The surface covered by this binder was a patchwork of loops and helices, where acidic side chains and arginines lay among leucines, a proline and stretches of exposed backbone. It belonged to the periplasmic component of a bacterial ABC-type xylose transport system, and the starting design was a helical minibinder of 64 residues. All structures and binding changes described here were computed, and none was measured.

The target: MKKKLMAMLLSMTLLGSLGGCGVTTTAPGGADDKNSSSATSDSNTSGKTIGILMPTKSSERWIKDGDDMVKGLKDLGYKTDLQYAEDVVETQVSQAENLITKGVSALVIANIDGESLTDVCAKAKAANIPVIAYDRLIKNTADVDYYISFDNKLVGTQIGQYIEKKLDLKNATKSFNIELFAGSPDDNNAHMLYDGAMEVLKPYIDSKKLVVASGQTKFDEVCTLRWDGALAQNRMENILTANYSKGKKVDAVFSSYDGLSRGIVEALRSVGYGSADLPWPVITGQDAETATVKSIVKGEQTQTIFKDTRKLSAQAVKTVDAVLKGQKAEVNDEKTYNNGVKVVPSYLCTPVSVDKDNYKKELIDSGYIKEADLNK

The starting binder: MRRYRDDIYDYLRYLYDNDGRYRYLYEYFRDYGYRFRDDDEAYRRARIYLRNYFGIYDDRFLRR

The two are predicted to dock like this:
Amino acid sequence: MKKKLMAMLLSMTLLGSLGGCGVTTTAPGGADDKNSSSATSDSNTSGKTIGILMPTKSSERWIKDGDDMVKGLKDLGYKTDLQYAEDVVETQVSQAENLITKGVSALVIANIDGESLTDVCAKAKAANIPVIAYDRLIKNTADVDYYISFDNKLVGTQIGQYIEKKLDLKNATKSFNIELFAGSPDDNNAHMLYDGAMEVLKPYIDSKKLVVASGQTKFDEVCTLRWDGALAQNRMENILTANYSKGKKVDAVFSSYDGLSRGIVEALRSVGYGSADLPWPVITGQDAETATVKSIVKGEQTQTIFKDTRKLSAQAVKTVDAVLKGQKAEVNDEKTYNNGVKVVPSYLCTPVSVDKDNYKKELIDSGYIKEADLNK
Amino acid sequence: MRRYRDDIYDYLRYLYDNDGRYRYLYEYFRDYGYRFRDDDEAYRRARIYLRNYFGIYDDRFLRR
């Protein structure tokens, strides 16, 4: 694959050997014989293995991220070693160390704990192995080369703006009851997302247009360990019991992840939401998981954020390839992601807000979700 | 070198050993407890999580 460069490259004695059948001085055969080995056209990528570390298989996206990245790297001629740590920090650290010892050419890491990888990154640097942070920032080290993610603050802003628009908060003369569910406190993305959402929602909370009956608004009060839906369900059940009796209704739930929203939907259903007397509140989410799209179509969850992981994984493939070829990787942000030691050069993909009105265009027509999977 | 947060960790492990629904609470402290600035942060986080996720307001076993 690739090019033009053949351009012709070529020439000349050195250049002609790339083509395999250089008609220049091939009589000795030595150059053609060496270039006609099985790796002639892809020798720069041949034999190089890319280590890929994902946090867990329990979320659909990580399986898709991993599979798409493996495919993209294999299409370029790389070998891959894809591993999952099931959210066990020490397992991911050991996996990274083993990959360095095996001599991988690059590491792409979707970290579980962004502060646990300082020593791993130093070992990779000492072995001349570039490290690319995928989705989650690696912190407290200079030894991370690039960061590739979605704009997680914008995710939060889009969710906040969805609630603002759906309740018409700019024009509303009455108050609405809202509860808040942020992500895992160990995940930098959870903090960025919550900050972005609160830039939109906090003025309405302060003015009492949005009333948080539980009083839980600080990140430490609204976070959800491991992004776990069962913990979100438990917390929502406790909130409903303590604060939402005697005719008081939840009008909105800010939820930062589809897995949390599934737990929240179950808590609300258990006390009668989804009936004429207790309509579903505005319920948000993120990741556009298949189960969530079904829930949106049924009218339970209202909205999600689509992060097209095909774009993210393709960008990671391009970044690995550029770095390993000695080329400049594509970057569109050099200001936002200070990891405690440096600002990490970043490529930020743009998220998309999705609900019942645009899911066909954004998820089905784009090929991200097969329509048949929504009917099962 | 017994720290006050080690007593908190032991209590959370006791909860998990007797009821699997405390798994992620215990595992969070096991895996991320090294990040806490001091024992007061460990106490505060344990108290918040026990209250918010499990409705447990009795914090006698968290106190020194």
């Amino acid at each position: 694959m690739k090019k033009k460069l053949m351009a012709m490259l070529l020439s000349m004695t050195l250049l002609g050997s790339l083509g395999g059948c250089g008609v220049t001085t091939t009589a000795p055969g030595g150059a053609d014989d060496k270039n006609s080995s099985s790796a002639t056209s892809d020798s720069n990528t041949s034999g190089k293995t890319i280590g890929i570390l994902m946090p867990t298989k329990s979320s659909e996206r990580w399986i898709k991220d991993g599979d798409d990245m493996v495919k993209g790297l294999k299409d370029l001629g790389y070998k891959t070693d894809l591993q999952y740590a099931e959210d066990v920090v020490e397992t991911q650290v050991s996996q990274a160390e083993n990959l360095i010892t095996k001599g991988v050419s690059a590491l792409v890491i979707a970290n579980i704990d962004g502060e646990s990888l300082t020593d791993v990154c130093a070992k990779a640097k000492a072995a001349n192995i570039p490290v690319i942070a995928y989705d989650r920032l690696i912190k407290n080290t200079a030894d991370v080369d690039y960061y590739i993610s979605f704009d997680n603050k914008l995710v939060g802003t889009q969710i906040g703006q969805y609630i603002e628009k759906k309740l018409d908060l700019k024009n509303a003369t009455k108050s609405f009851n809202i509860e808040l569910f942020a992500g895992s406190p160990d995940d930098n993305n959870a903090h960025m997302l919550y900050d972005g959402a609160m830039e939109v929602l906090k003025p309405y909370i302060d003015s009492k247009k949005l009333v948080v009956a539980s009083g839980q608004t600080k990140f430490d009060e609204v976070c959800t360990l491991r992004w776990d839906g069962a913990l979100a369900q438990n917390r929502m059940e406790n909130i409903l019991t303590a604060n939402y009796s005697k005719g008081k209704k939840v009008d909105a739930v800010f939820s930062s992840y589809d897995g949390l929203s599934r737990g929240i939907v179950e808590a609300l259903r258990s006390v009668g939401y989804g009936s004429a007397d207790l309509p579903w509140p505005v319920i948000t989410g993120q990741d556009a998981e298949t189960a969530t799209v079904k829930s949106i179509v049924k009218g339970e969850q209202t909205q999600t954020i689509f992060k097209d992981t095909r774009k993210l994984s393709a960008q990671a493939v391009k970044t690995v390839d550029a770095v390993l070829k000695g080329q400049k990787a594509e970057v569109n942000d050099e200001k936002t992601y200070n990891n405690g030691v440096k600002v990490v050069p970043s490529y930020l993909c743009t998220p998309v807000s999705v609900d019942k009105d645009n899911y066909k265009k954004e998820l089905i027509d784009s090929g991200y979700i097969k329509e048949a999977d929504l009917n099962k | 070198m017994r720290r006050y947060r080690d007593d908190i960790y032991d209590y959370l492990r006791y909860l998990y050993d007797n009821d699997g629904r405390y798994r992620y609470l215990y595992e969070y402290f096991r895996d991320y407890g090294y990040r806490f600035r001091d024992d007061d942060e460990a106490y505060r986080r344990a108290r918040i999580y026990l209250r918010n996720y499990f409705g447990i307001y009795d914090d006698r076993f968290l106190r020194r």

The binder met the target with its second and third helices. From the second, Tyr24, Tyr28 and Tyr32 lay across the target loops carrying Asp186, Leu225 and Arg226. From the third, Arg44 and Arg45 paired with target Asp220, while Tyr53 and Phe54 reached target Leu231. Each new design was built on the best design so far and judged against it.

The first design, Arg44→Lys + Asn52→Gln, was far less likely to bind than the start, by the model. Lys44 kept the salt bridge to target Asp220. Asn52 had hydrogen bonded to the target at Asn238 and the Glu221 backbone, whereas Gln52 bonded to the backbone of Cys223 and Leu225 and leaned on Leu225 and Leu231. The binder also sat in a different pose. The longer amide may have competed for the site used by binder Tyr53, though neither replacement was tested alone.

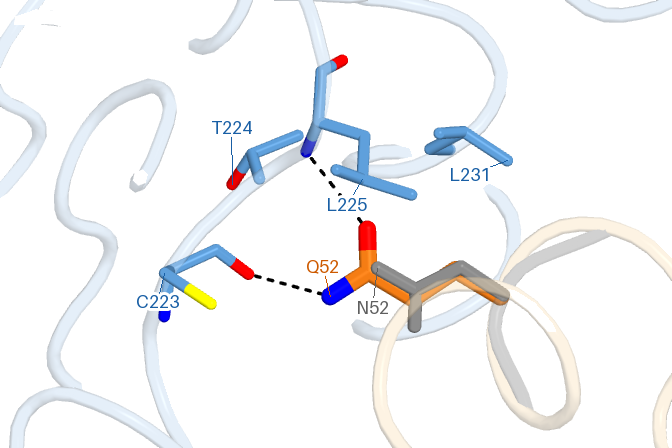
Asn52→Gln near target Cys223, Thr224, Leu225 and Leu231, with the old binder laid onto the new pose, the old side chain in gray, the new one in orange and target residues in blue. The close-ups each come from a single predicted structure, whose polar contacts are dashed; the discussion ignores those that don't recur across predictions.

Ile48→Val, in the third helix, was predicted to diminish binding. Isoleucine had rested against target Asp220, and valine, one carbon smaller, touched Glu221 instead. Over in the second helix, Tyr32 and Tyr34 lost hydrogen bonds to target Arg226 and Asp113, respectively, suggesting that the small trim altered how both helices were seated.

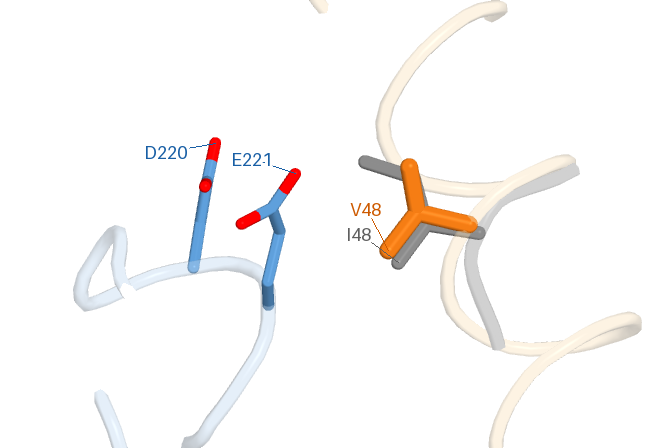
Ile48→Val beside target Asp220 and Glu221.

Arg35→Pro, in the second helix, was predicted to be very harmful. Arginine had formed salt bridges with target Asp113 and Glu115 and lain against Asp186. Proline made no lasting contact, and neighboring Tyr34 lost its hydrogen bond to target Asp113. Besides removing the charge, proline may have distorted the helix, since it has no backbone NH to donate.

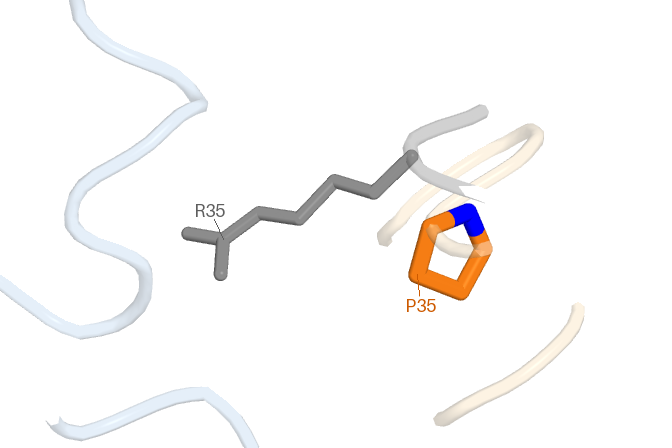
Arg35→Pro, with the old binder laid onto the new pose and no target residue close enough to draw.

Tyr28→Phe, also in the second helix, was predicted to boost binding. The ring still lay against target Pro185, Asp186 and Leu225. Binder Tyr53 gained a contact with target Thr224, although Tyr32 lost its hydrogen bonds to target Asp186 and Arg226. The hydroxyl of Tyr28 had made no hydrogen bond to the target, so removing it may have spared the cost of partly burying an unpaired polar group. This became the best design so far, and Phe28 was carried forward.

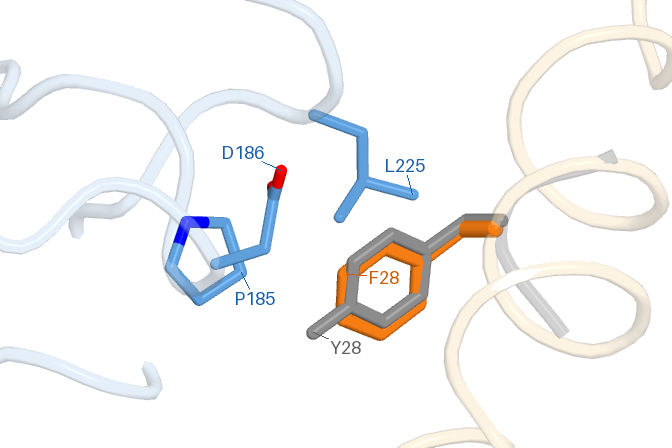
Tyr28→Phe against target Pro185, Asp186 and Leu225.

With Asp31→Arg, the model made binding much less likely. This second-helix aspartate had paired with target Arg226 at the start, though it had no stable partner in the best design so far. Arginine reached target Val89 and formed a salt bridge with Glu90, but the binder shifted and Phe28 lost touch with target Asp186. Repulsion from target Arg226 may have contributed, and the new salt bridge apparently did not repay the move.

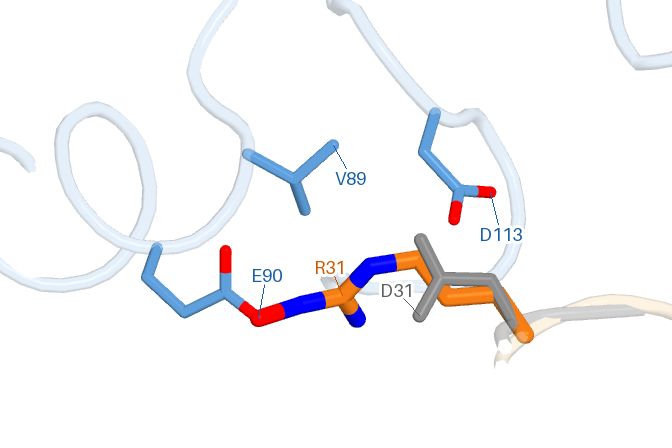
Asp31→Arg near target Val89, Glu90 and Asp113, with the old binder laid onto the new pose.

Phe28→Leu sharply diminished predicted binding. The binder could no longer be placed reliably, leaving no new contacts to interpret. Since both tyrosine and phenylalanine had fitted against target Pro185, Asp186 and Leu225, that patch probably called for a broad, flat ring, which a branched side chain could not imitate.

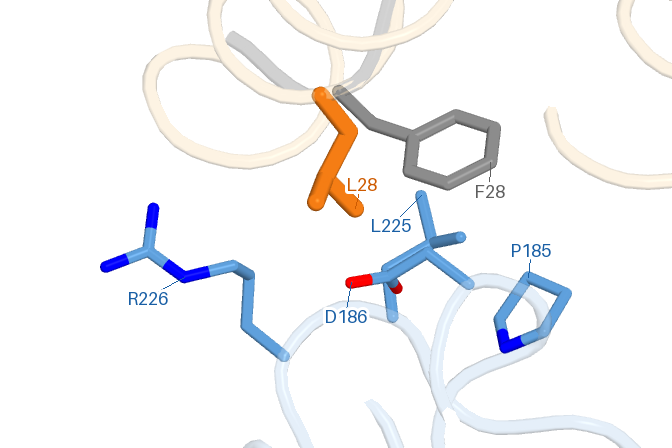
Phe28→Leu laid onto the earlier design's pose, with target Pro185, Asp186, Leu225 and Arg226.

In the third helix, Tyr49→Phe was predicted to be harmful. The ring stayed against target Cys223 and Leu225, and binder Tyr32 regained its hydrogen bonds. However, Phe28 parted from target Asp186, and Tyr53 from target Thr224 and Arg235. The local contacts did not explain why this hydroxyl mattered, and its effect may have been indirect.

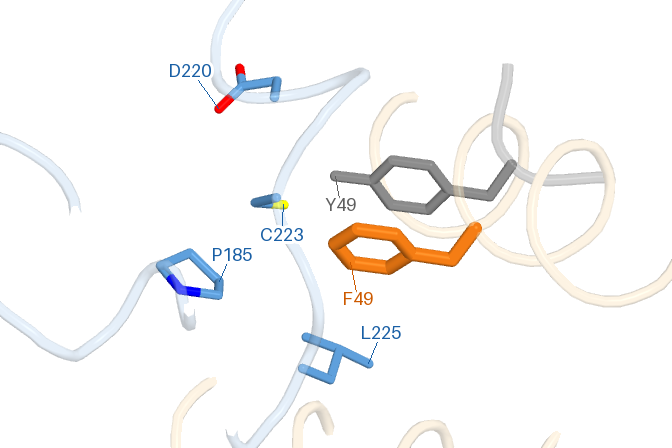
Tyr49→Phe among target Pro185, Asp220, Cys223 and Leu225.

Tyr24→Ile + Tyr57→Asp left predicted binding about the same. In the second helix, Tyr24 had touched target Arg226 and Asp228, and isoleucine extended this to Leu225 and Leu231. Position 57, in a binder loop, had no regular partner before or after. The extra nonpolar contact either added little or was offset by the aspartate, and the pair was not kept.

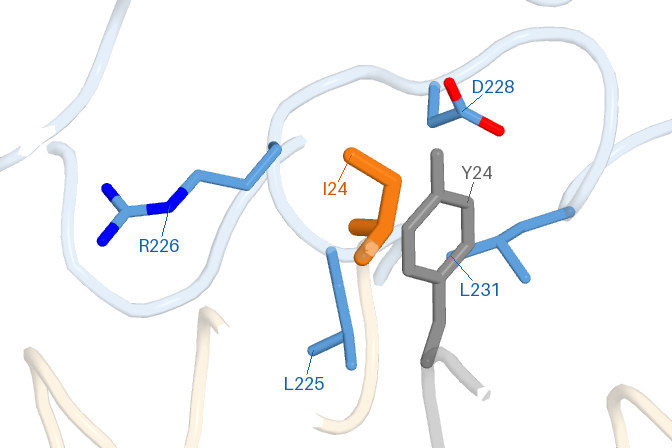
Tyr24→Ile with target Leu225, Arg226, Asp228 and Leu231.

The design with Tyr24→Ile + Tyr34→Glu was more likely to bind, by the model. Ile24 again added the target leucines to its contacts, a natural match for an aliphatic side chain. Further along that helix, Tyr34 had only grazed target Glu115, and Glu34 had no steady hold on the target. Because neither replacement was tried alone, the gain belonged to the pair. Both joined Phe28 in the best design so far.

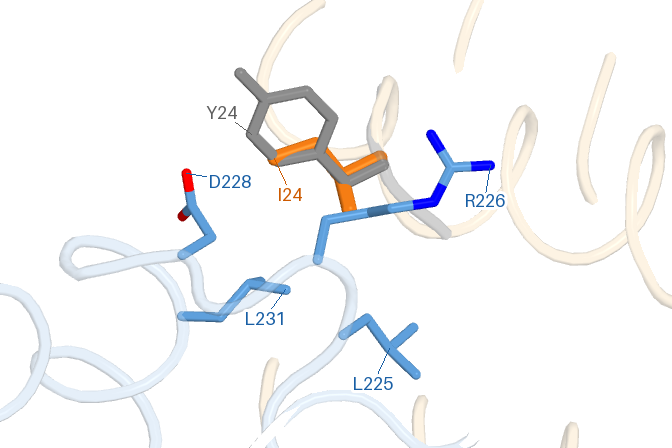
Tyr24→Ile, from the design that also carried Tyr34→Glu, with target Leu225, Arg226, Asp228 and Leu231.

A large loss of binding was predicted for Asp31→Glu + Phe54→Lys. In the best design so far, Asp31 was again paired with target Arg226, and Phe54, in the third helix, rested on target Leu231. The variant had no trustworthy pose. A charge beside the leucine was a plausible cause, but the longer acid at position 31 could also have contributed.

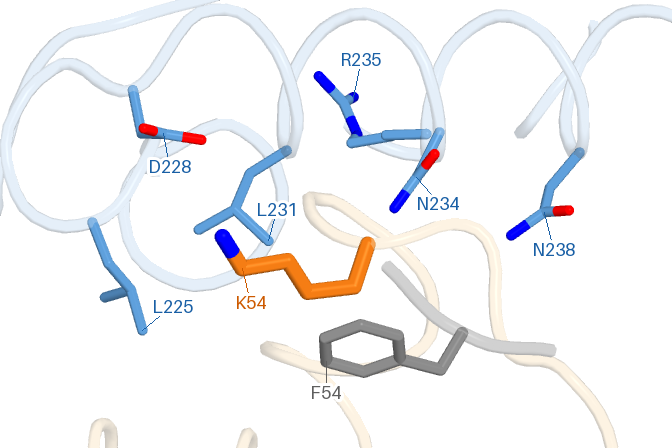
Phe54→Lys laid onto the earlier design's pose, near target Leu231, Asn234, Arg235 and Asn238.

Tyr53→Ala + Phe54→Gly made the binder far less likely to bind in the model. Tyr53 had hydrogen bonded to the backbone of target Cys223 and Leu225 while its ring nestled against Leu225, Leu231 and Arg235. Alanine only brushed the target helix, and Gly54 gave up Leu231 for a faint contact with Asn238. Polar anchoring and nonpolar packing disappeared together, so their shares could not be separated.

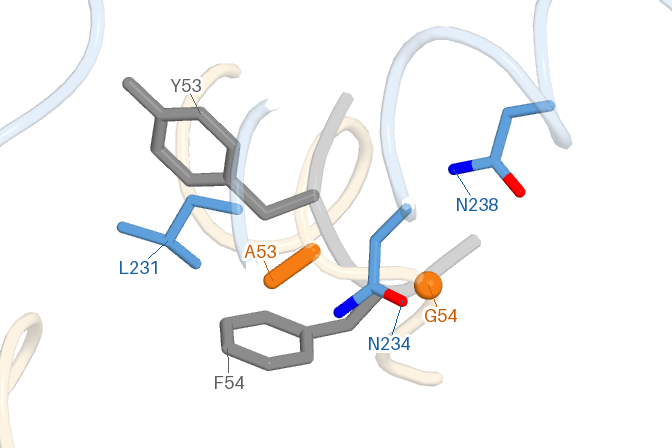
Tyr53→Ala + Phe54→Gly near target Leu231, Asn234 and Asn238, with the old binder laid onto the new pose.

Ile48→Thr was predicted to be harmless, though no improvement, and was not kept. Threonine merely skimmed target Asp220 and Glu221. Binder Arg44 lost its salt bridge, while the Tyr53 backbone gained a hydrogen bond to target Asn238. Threonine is about the size of valine, so its polarity may have made it the easier fit beside these acids.

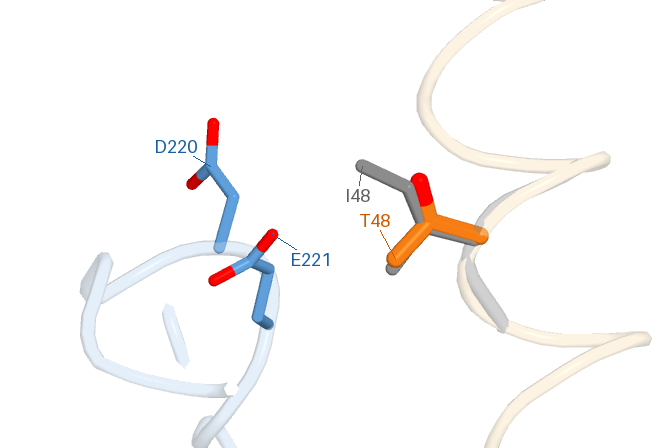
Ile48→Thr beside target Asp220 and Glu221, with the old binder laid onto the new pose.

Predicted binding fell steeply with Phe54→Ser. The model found no dependable placement once the ring covering target Leu231 became a small polar group. Changing this position alone was enough to unsettle the modelled complex, probably by depriving the leucine of a hydrophobic partner.

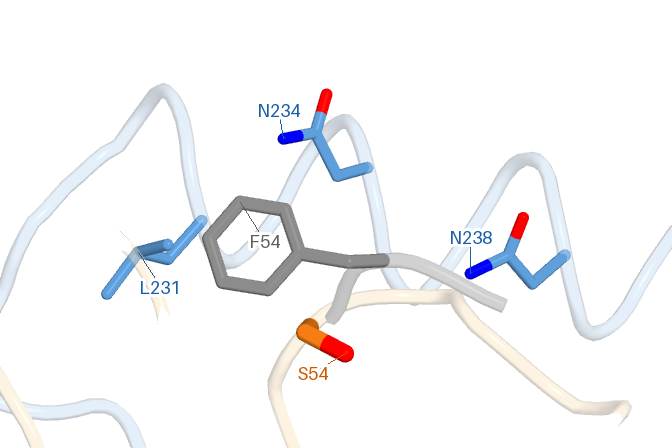
Phe54→Ser laid onto the earlier design's pose, with target Leu231, Asn234 and Asn238.

At the same position, Phe54→Ala was predicted to diminish binding, though less severely. Alanine lost target Leu231 and scarcely reached Asn238, while the binder's Tyr53 backbone gained a hydrogen bond to target Asn234. Being nonpolar and a good helix former, alanine may have preserved the local structure better than serine.

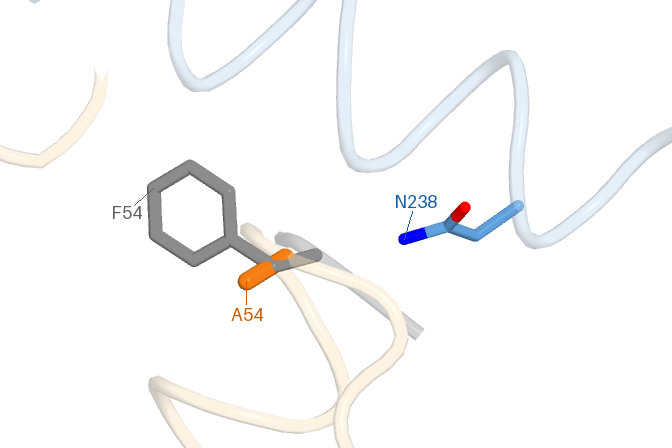
Phe54→Ala near target Asn238, with the old binder laid onto the new pose.

Arg44→Gln made little difference to predicted binding and was not carried forward. The salt bridge to target Asp220 vanished, but neighboring Arg45, already paired with that aspartate, now also packed against it. The second arginine seemed able to cover for the first.

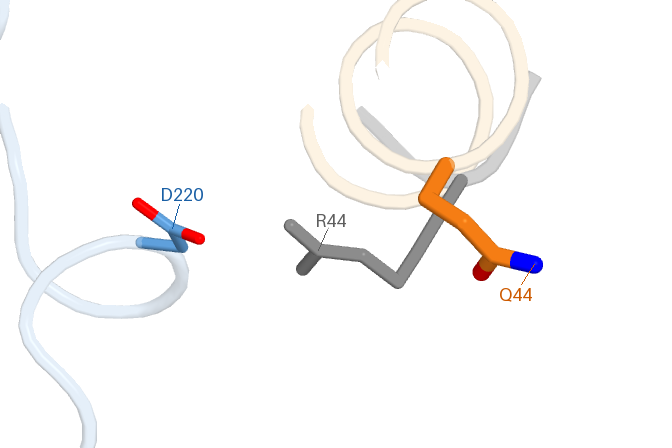
Arg44→Gln beside target Asp220.

Ile24→Ala + Phe54→Gly was predicted to be strongly harmful. Ala24 still touched target Asp228 and Leu231 but no longer reached Leu225 or Arg226. Gly54 traded the packing on target Leu231 for a backbone hydrogen bond to Asn238. Given the other results at position 54, glycine could have explained much of the loss, leaving the cost of Ala24 uncertain.

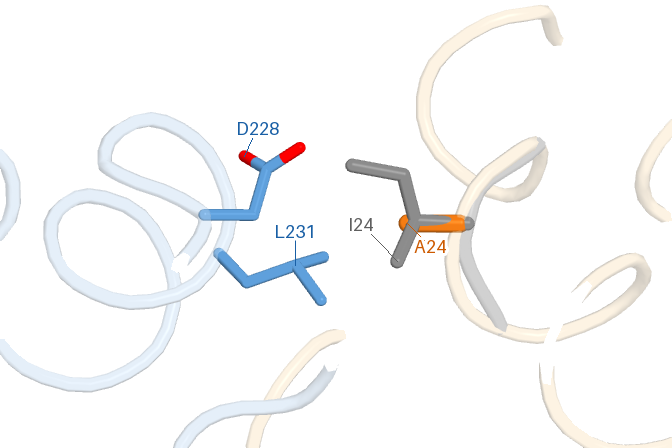
Ile24→Ala near target Asp228 and Leu231, with the old binder laid onto the new pose.

The best design overall carried Tyr24→Ile + Tyr28→Phe + Tyr34→Glu. By the model, it was far more likely to bind than the start, and its interface was predicted with confidence.

Its sequence: MRRYRDDIYDYLRYLYDNDGRYRILYEFFRDYGERFRDDDEAYRRARIYLRNYFGIYDDRFLRR

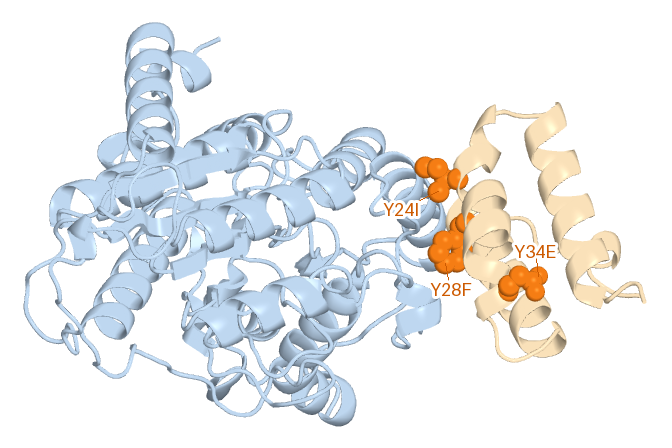
The whole final complex, with the target in pale blue, the binder in pale orange and the side chains of Ile24, Phe28 and Glu34 as orange spheres.

For this target, the predictions favored a binder that covered Pro185, Leu225 and Leu231 with hydrophobic side chains. On the binder, that meant an aromatic ring at 28, preferably phenylalanine, along with phenylalanine at 54 and tyrosine at 49. Tyr53 combined packing with hydrogen bonds to the target backbone, and Ile24 was favored in company with Glu34. Around this core, the preferred design kept Asp31 facing target Arg226, Asn52 making hydrogen bonds, and a positive charge near target Asp220, although position 44 tolerated glutamine and 48 accepted threonine.

The predictions argued against small or polar residues at 54, leucine at 28, valine at 48, phenylalanine at 49, arginine at 31 and proline at 35. New polar contacts were not enough when they came with a displaced binder or with less cover over the target's leucines.